Our target is the thiamine biosynthesis protein ThiS from Capnocytophaga.

Here is its sequence: MEITINNQSVHFEKQPLLEELVLSFTSGKINGIAVALNGKVIAKEQWTATLVNTSDNVLIITATQGG

And here is our starting nanobody, numbered sequentially along the chain: QVQLQESGGGLVQAGGSLRLSCAASGSNLSIFPMGWYRQAPGKEREFVAGILNDGAAEYADSVKGRFTISRDNAKNTVYLQMNSLKPEDTAVYYCAVLRLGYRGGRYVIRDDPFYWGQGTQVTVSS

Structure prediction before any mutation:
Amino acid sequence: MEITINNQSVHFEKQPLLEELVLSFTSGKINGIAVALNGKVIAKEQWTATLVNTSDNVLIITATQGG
Amino acid sequence: QVQLQESGGGLVQAGGSLRLSCAASGSNLSIFPMGWYRQAPGKEREFVAGILNDGAAEYADSVKGRFTISRDNAKNTVYLQMNSLKPEDTAVYYCAVLRLGYRGGRYVIRDDPFYWGQGTQVTVSS
């Protein structure tokens, strides 16, 4: 299956959980991370219950420290 | 299809060095943590070393200080430099695309990676 993470196409043989993708992308640094799945923000406590399907678009946004 | 191809294994005397390589194809793996596991005859597969996409490395206690993991994302390749080899390091070494979990407020490297390589034999003689 093919999914998109921050505009990059990635292939998986097994369906991933959203949390697994976020952990991989952020190197386990999830503080200050916002995640959208197909344009819909998914709360952190929902990541372990959210499966990602073929052609899904995952956007991972790292907040920087504001001035 | 994702494919992981290990190379660089072989026979080496105790105290010697080997460098393993793992070339990945079939997907963009630069965003994934990569690592190495090993399995000696009659034993369970065990974690050896892992490297995150930001370059942070983790090692099993048994190899810490002797092994170094690195990656070259432009070549989609992961390396394991093994120095000061011991007969106890004899095993089949598997490259893997690591799966992370989250426990106790921090990530953990799971025992069930996304992908396994085919394995390369390392034999350390005394």

Every structure and every effect on binding that we discuss comes from computation, not from an experiment.

We begin with Asp54Asn, in the nanobody's CDR2. The aspartate lies against the target's Ser27, hydrogen-bonds to it through its own backbone, and forms a salt bridge with target Lys29. The swap is predicted to be tolerated, without gain, so the starting sequence remains our template, the best design so far. Asparagine keeps both Ser27 contacts and loses the salt bridge, which suggests that this charge pair contributes little.

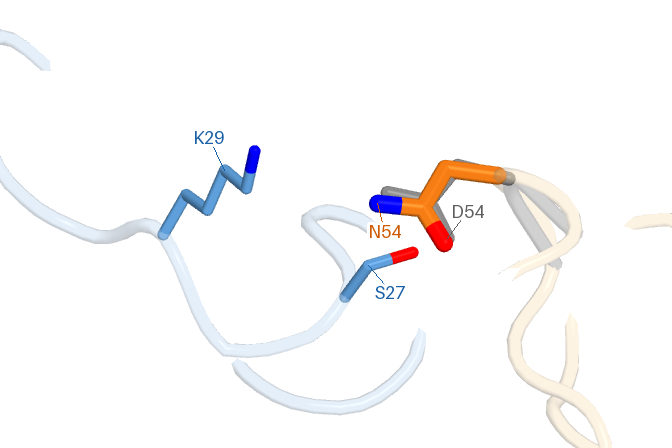
Asp54Asn beside Ser27 and Lys29, with the old side chain gray, the new one orange and target residues blue. Only one of the repeated predictions is pictured each time, with dashes for its possible hydrogen bonds; only those that persist from model to model count as bonds in the text.

Next comes Phe32Tyr, in CDR1, where the phenylalanine rests on the target's Val10, Phe12 and Ser24. Predicted affinity decreases sharply. The variant cannot be placed reliably on the target, so we can only infer that an added hydroxyl suits this largely nonpolar spot poorly.

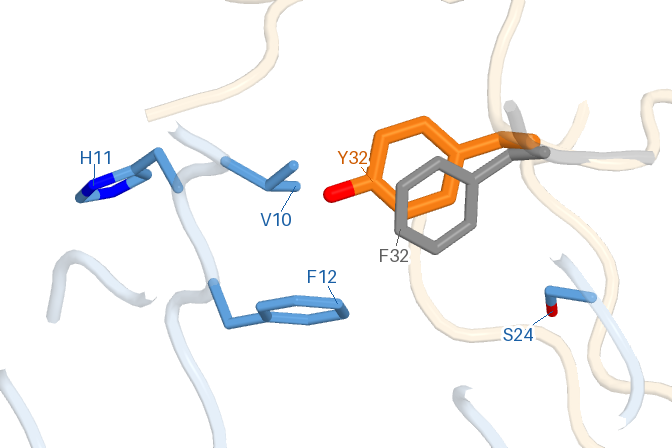
Phe32Tyr laid onto the earlier design's pose, with target Val10, His11, Phe12 and Ser24.

In CDR3, Arg99Phe replaces an arginine that leans on target Glu20 and makes a salt bridge with it. This design scores far below the template. No convincing complex emerges, plausibly because a neutral ring cannot pair with the glutamate's charge.

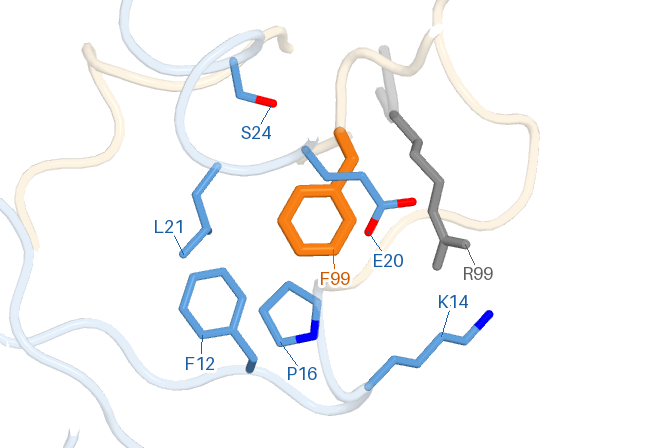
Arg99Phe among target residues including Phe12, Lys14 and Glu20.

One position along, Leu100Ala shortens a side chain that touches Leu23 on the target's helix. The swap is predicted to be very damaging. The binding arrangement becomes uncertain, and alanine is probably too short to maintain the hydrophobic contact.

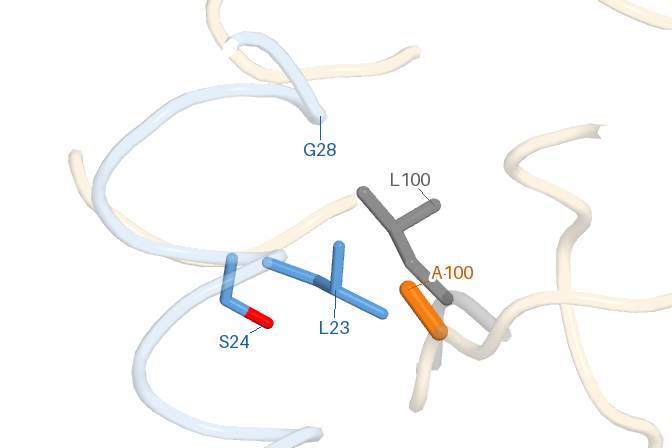
Leu100Ala with target Leu23, Ser24 and Gly28.

Back in CDR2, consider Asn53Arg. The asparagine hydrogen-bonds to the target's Ser27 and to the backbone of Ser24 and Phe25. The modelled interface improves, and Arg53 enters the template. Arginine gives up the Ser24 bond, keeps the one to Phe25, and bonds to Ser27 through its own backbone. It also lies against Phe25, and that extra packing from a long side chain may explain the gain.

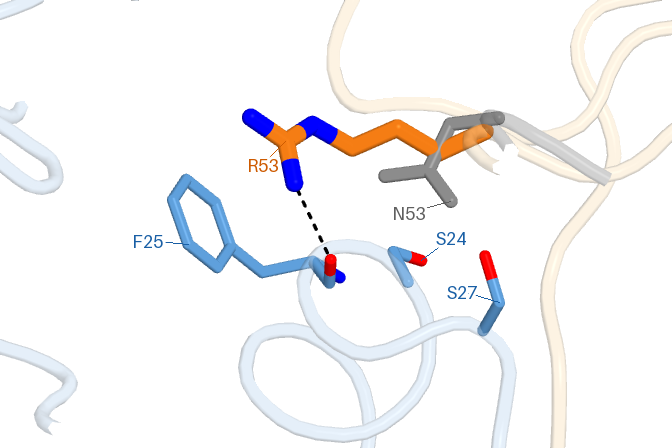
Asn53Arg with target Ser24, Phe25 and Ser27.

Now take Arg99Tyr. In this template, the arginine pairs with target Glu20 while sitting near the like charge of target Lys14. The change is computed to be strongly unfavorable. As with phenylalanine, there is no dependable placement, suggesting that the salt bridge matters more than relief from the neighboring positive charge.

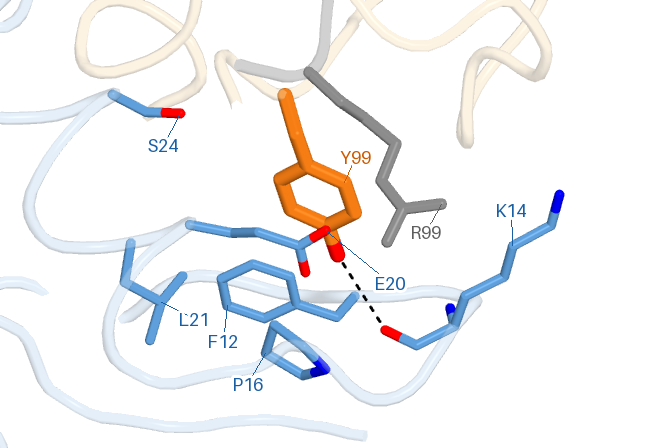
Arg99Tyr among target residues including Phe12, Lys14 and Glu20.

Further along CDR3, Phe114Gln exchanges a ring resting on target Phe12 for a polar amide. Predicted affinity increases, and we carry Gln114 forward. The glutamine hydrogen-bonds to the backbone of target Glu13 and Lys14 and packs against the lysine. Elsewhere, the nanobody's Arg99 gains packing, its Ile31 trades target Ile5 for Val10, and its Asn28 loses a bond to target Gln8. The likely lesson is that this loop's available backbone rewards a polar partner.

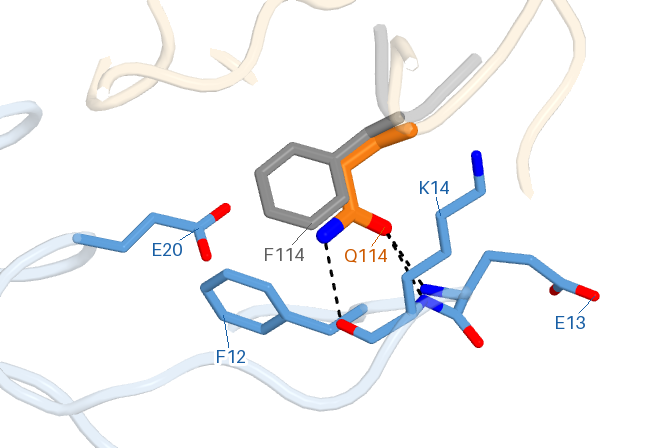
Phe114Gln with target Phe12, Glu13, Lys14 and Glu20.

Arg53His alters the CDR2 residue that packs against target Phe25 and bonds with both it and Ser27. The modelled interface deteriorates markedly. Histidine retains only the bond to the Phe25 backbone, so its shorter, stiffer side chain seems unable to reproduce arginine's fit.

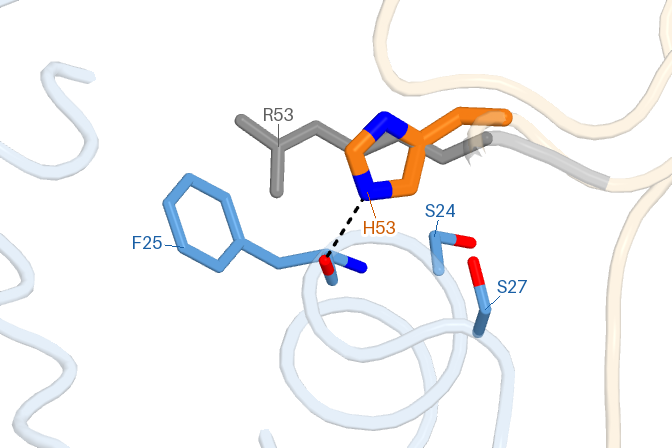
Arg53His with target Ser24, Phe25 and Ser27.

Asp112Ala changes a CDR3 residue whose backbone hydrogen-bonds to target Lys14. It is predicted to be highly damaging. Alanine hardly grazes the lysine, the nanobody's Pro113 loses its own backbone bond there, and its Arg99 stops packing against target Glu20. Since alanine has the same backbone atoms, the aspartate side chain may be holding the loop in shape.

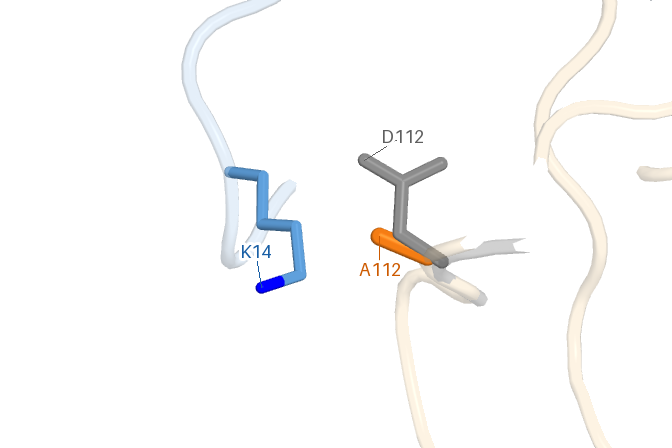
Asp112Ala beside target Lys14.

With Leu100Phe, a larger hydrophobic group replaces the leucine that meets target Leu23. The design falls far below the template. Phenylalanine still reaches Leu23, as the nanobody's Tyr107 now does, but its Tyr102 comes away from target Leu23 and Ile30, and its Pro33 from target Ser24. Taken with the alanine result, this suggests that size matters in both directions.

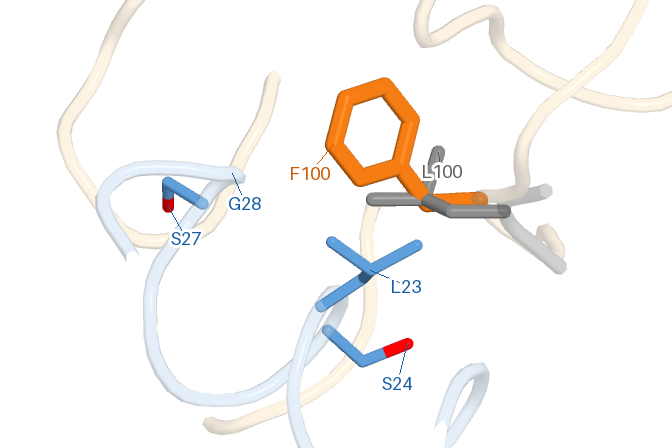
Leu100Phe with target Leu23, Ser24, Ser27 and Gly28.

Tyr107Asn, also in CDR3, replaces a ring lying over target Gly28. Predicted affinity decreases steeply. Asparagine finds a hydrogen bond to the backbone of target Ser27, but the Gly28 contact goes, and the nanobody's Gln114 and Pro33 lose their hold on target Lys14 and Ser24, respectively. Glycine leaves the backbone exposed, and a flat ring probably covers it better than a small amide can.

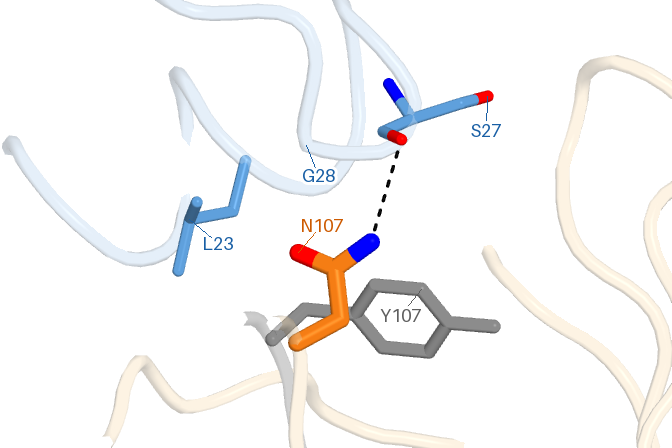
Tyr107Asn with target Leu23, Ser27 and Gly28.

What about Arg110Thr? This CDR3 arginine only brushes target Glu20. The swap is computed to be unfavorable. Threonine makes no lasting contact with the target, and the contacts offer little explanation, though longer-range attraction to the glutamate could be involved.

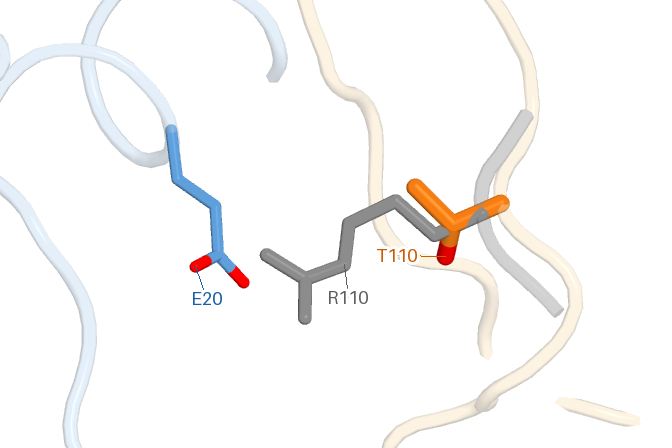
Arg110Thr beside target Glu20.

At the end of CDR3 we have Tyr115Trp. The tyrosine packs against the target's His11 and Glu13, hydrogen-bonding to the histidine and to the glutamate's backbone. The swap is predicted to be advantageous, and Trp115 joins the template. Tryptophan makes neither hydrogen bond but spreads across His11, Phe12 and Glu13. Broad coverage of this stretch appears to outweigh the lost polar contacts.

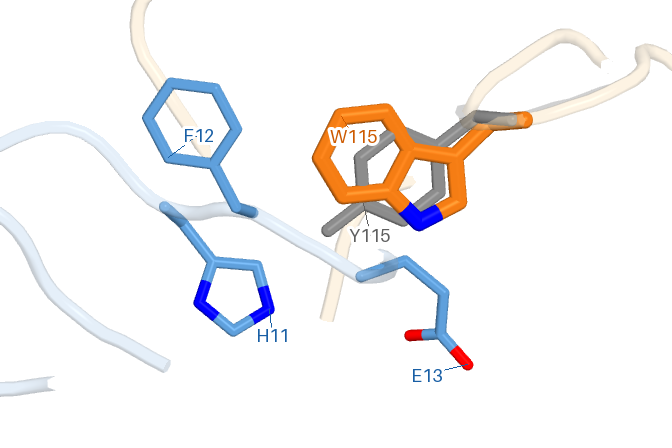
Tyr115Trp with target His11, Phe12 and Glu13.

Over in CDR1, Ile31Val trims a side chain that touches target Val10. Predicted affinity is essentially unchanged, and the template keeps isoleucine. Valine makes the same contact, so the missing methyl group was apparently doing little.

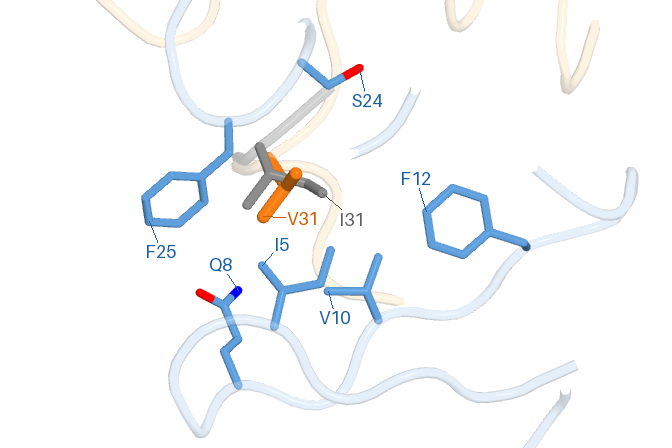
Ile31Val among target residues including Ile5, Val10 and Phe25.

Arg53Ser puts a small polar residue where arginine lies along target Phe25 and bonds with it and Ser27. This design scores below the template. Serine hydrogen-bonds to Ser27 and the Ser24 backbone but leaves Phe25 untouched. Of the residues tried here, only arginine packs against that phenylalanine, which supports the idea that hydrogen bonds alone do not match it.

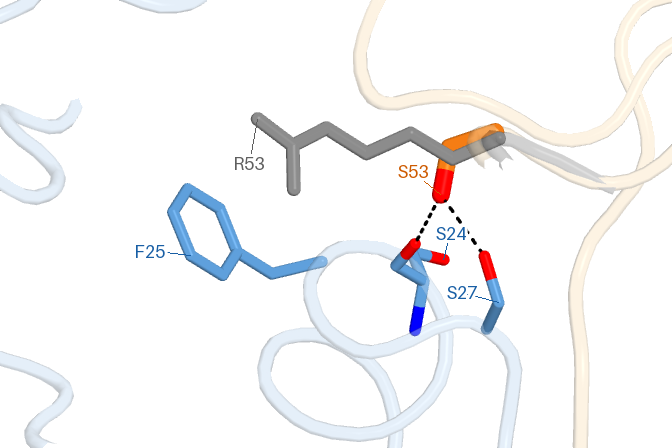
Arg53Ser with target Ser24, Phe25 and Ser27.

Trp115Asn exchanges the ring spanning target His11, Phe12 and Glu13 for a short amide. The modelled interface deteriorates. Asparagine touches only Glu13, and the nanobody's Asp112 loses its backbone bond to target Lys14. Again, surface coverage seems to be what counts at this position.

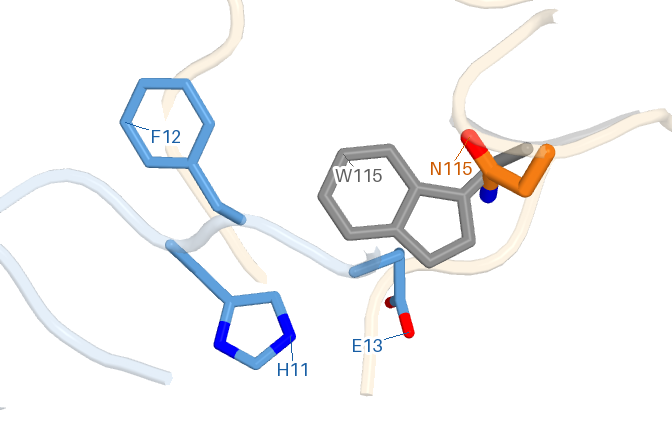
Trp115Asn with target His11, Phe12 and Glu13.

Ile31Phe brings an aromatic ring to the CDR1 position where isoleucine contacts only target Val10. The change is computed to be favorable, and Phe31 goes into the template. The ring reaches Ile5, Val10 and Phe12 on the target's strands, and Leu21, Ser24 and Phe25 on its helix. It appears to fill a mostly hydrophobic hollow that isoleucine and valine are too small to span.

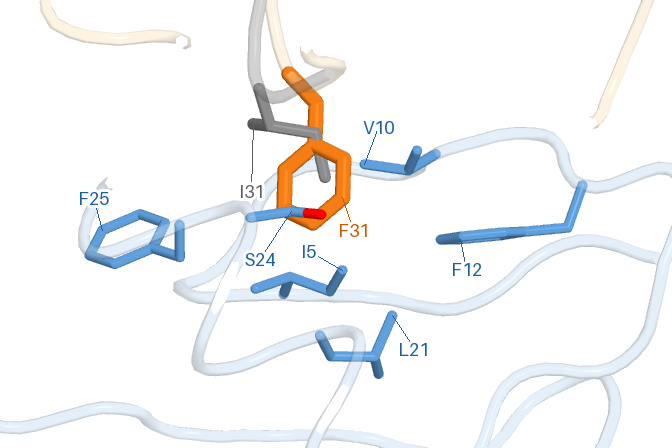
Ile31Phe with target Ile5, Val10, Phe12, Leu21, Ser24 and Phe25.

That makes Ile31Phe/Asn53Arg/Phe114Gln/Tyr115Trp the best design overall, with a confidently modelled interface and a predicted affinity far above that of our starting nanobody.

Here is its sequence: QVQLQESGGGLVQAGGSLRLSCAASGSNLSFFPMGWYRQAPGKEREFVAGILRDGAAEYADSVKGRFTISRDNAKNTVYLQMNSLKPEDTAVYYCAVLRLGYRGGRYVIRDDPQWWGQGTQVTVSS

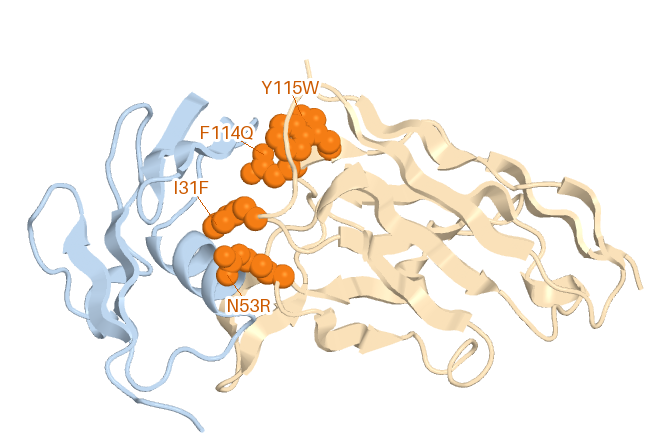
The whole final complex, with the target pale blue, the nanobody pale orange and the changed side chains as orange spheres.

So what does ThiS want from a binder? The predictions favor phenylalanines at nanobody positions 31 and 32, on the nonpolar surface around target Val10 and Phe12, and a long arginine at 53 against target Phe25. Along the target's helix and the loop after it, they favor the nanobody's Arg99 for pairing with Glu20, its medium-sized Leu100 on Leu23 with Tyr102 alongside, and its Tyr107 ring over Gly28. Facing target His11 to Lys14, they favor a hydrogen-bonding glutamine at 114 and a broad tryptophan at 115, with Asp112 and Arg110 retained even though their side chains' roles are less clear.

The predictions argue against a hydroxyl on the ring at 32, aromatics at 99, a much smaller or bulkier residue at 100, and shorter side chains at 53, 107 or 115. The charge at 54, by contrast, looks dispensable, so a salt bridge or hydrogen bond has to be judged by where it sits and by the packing that comes with it.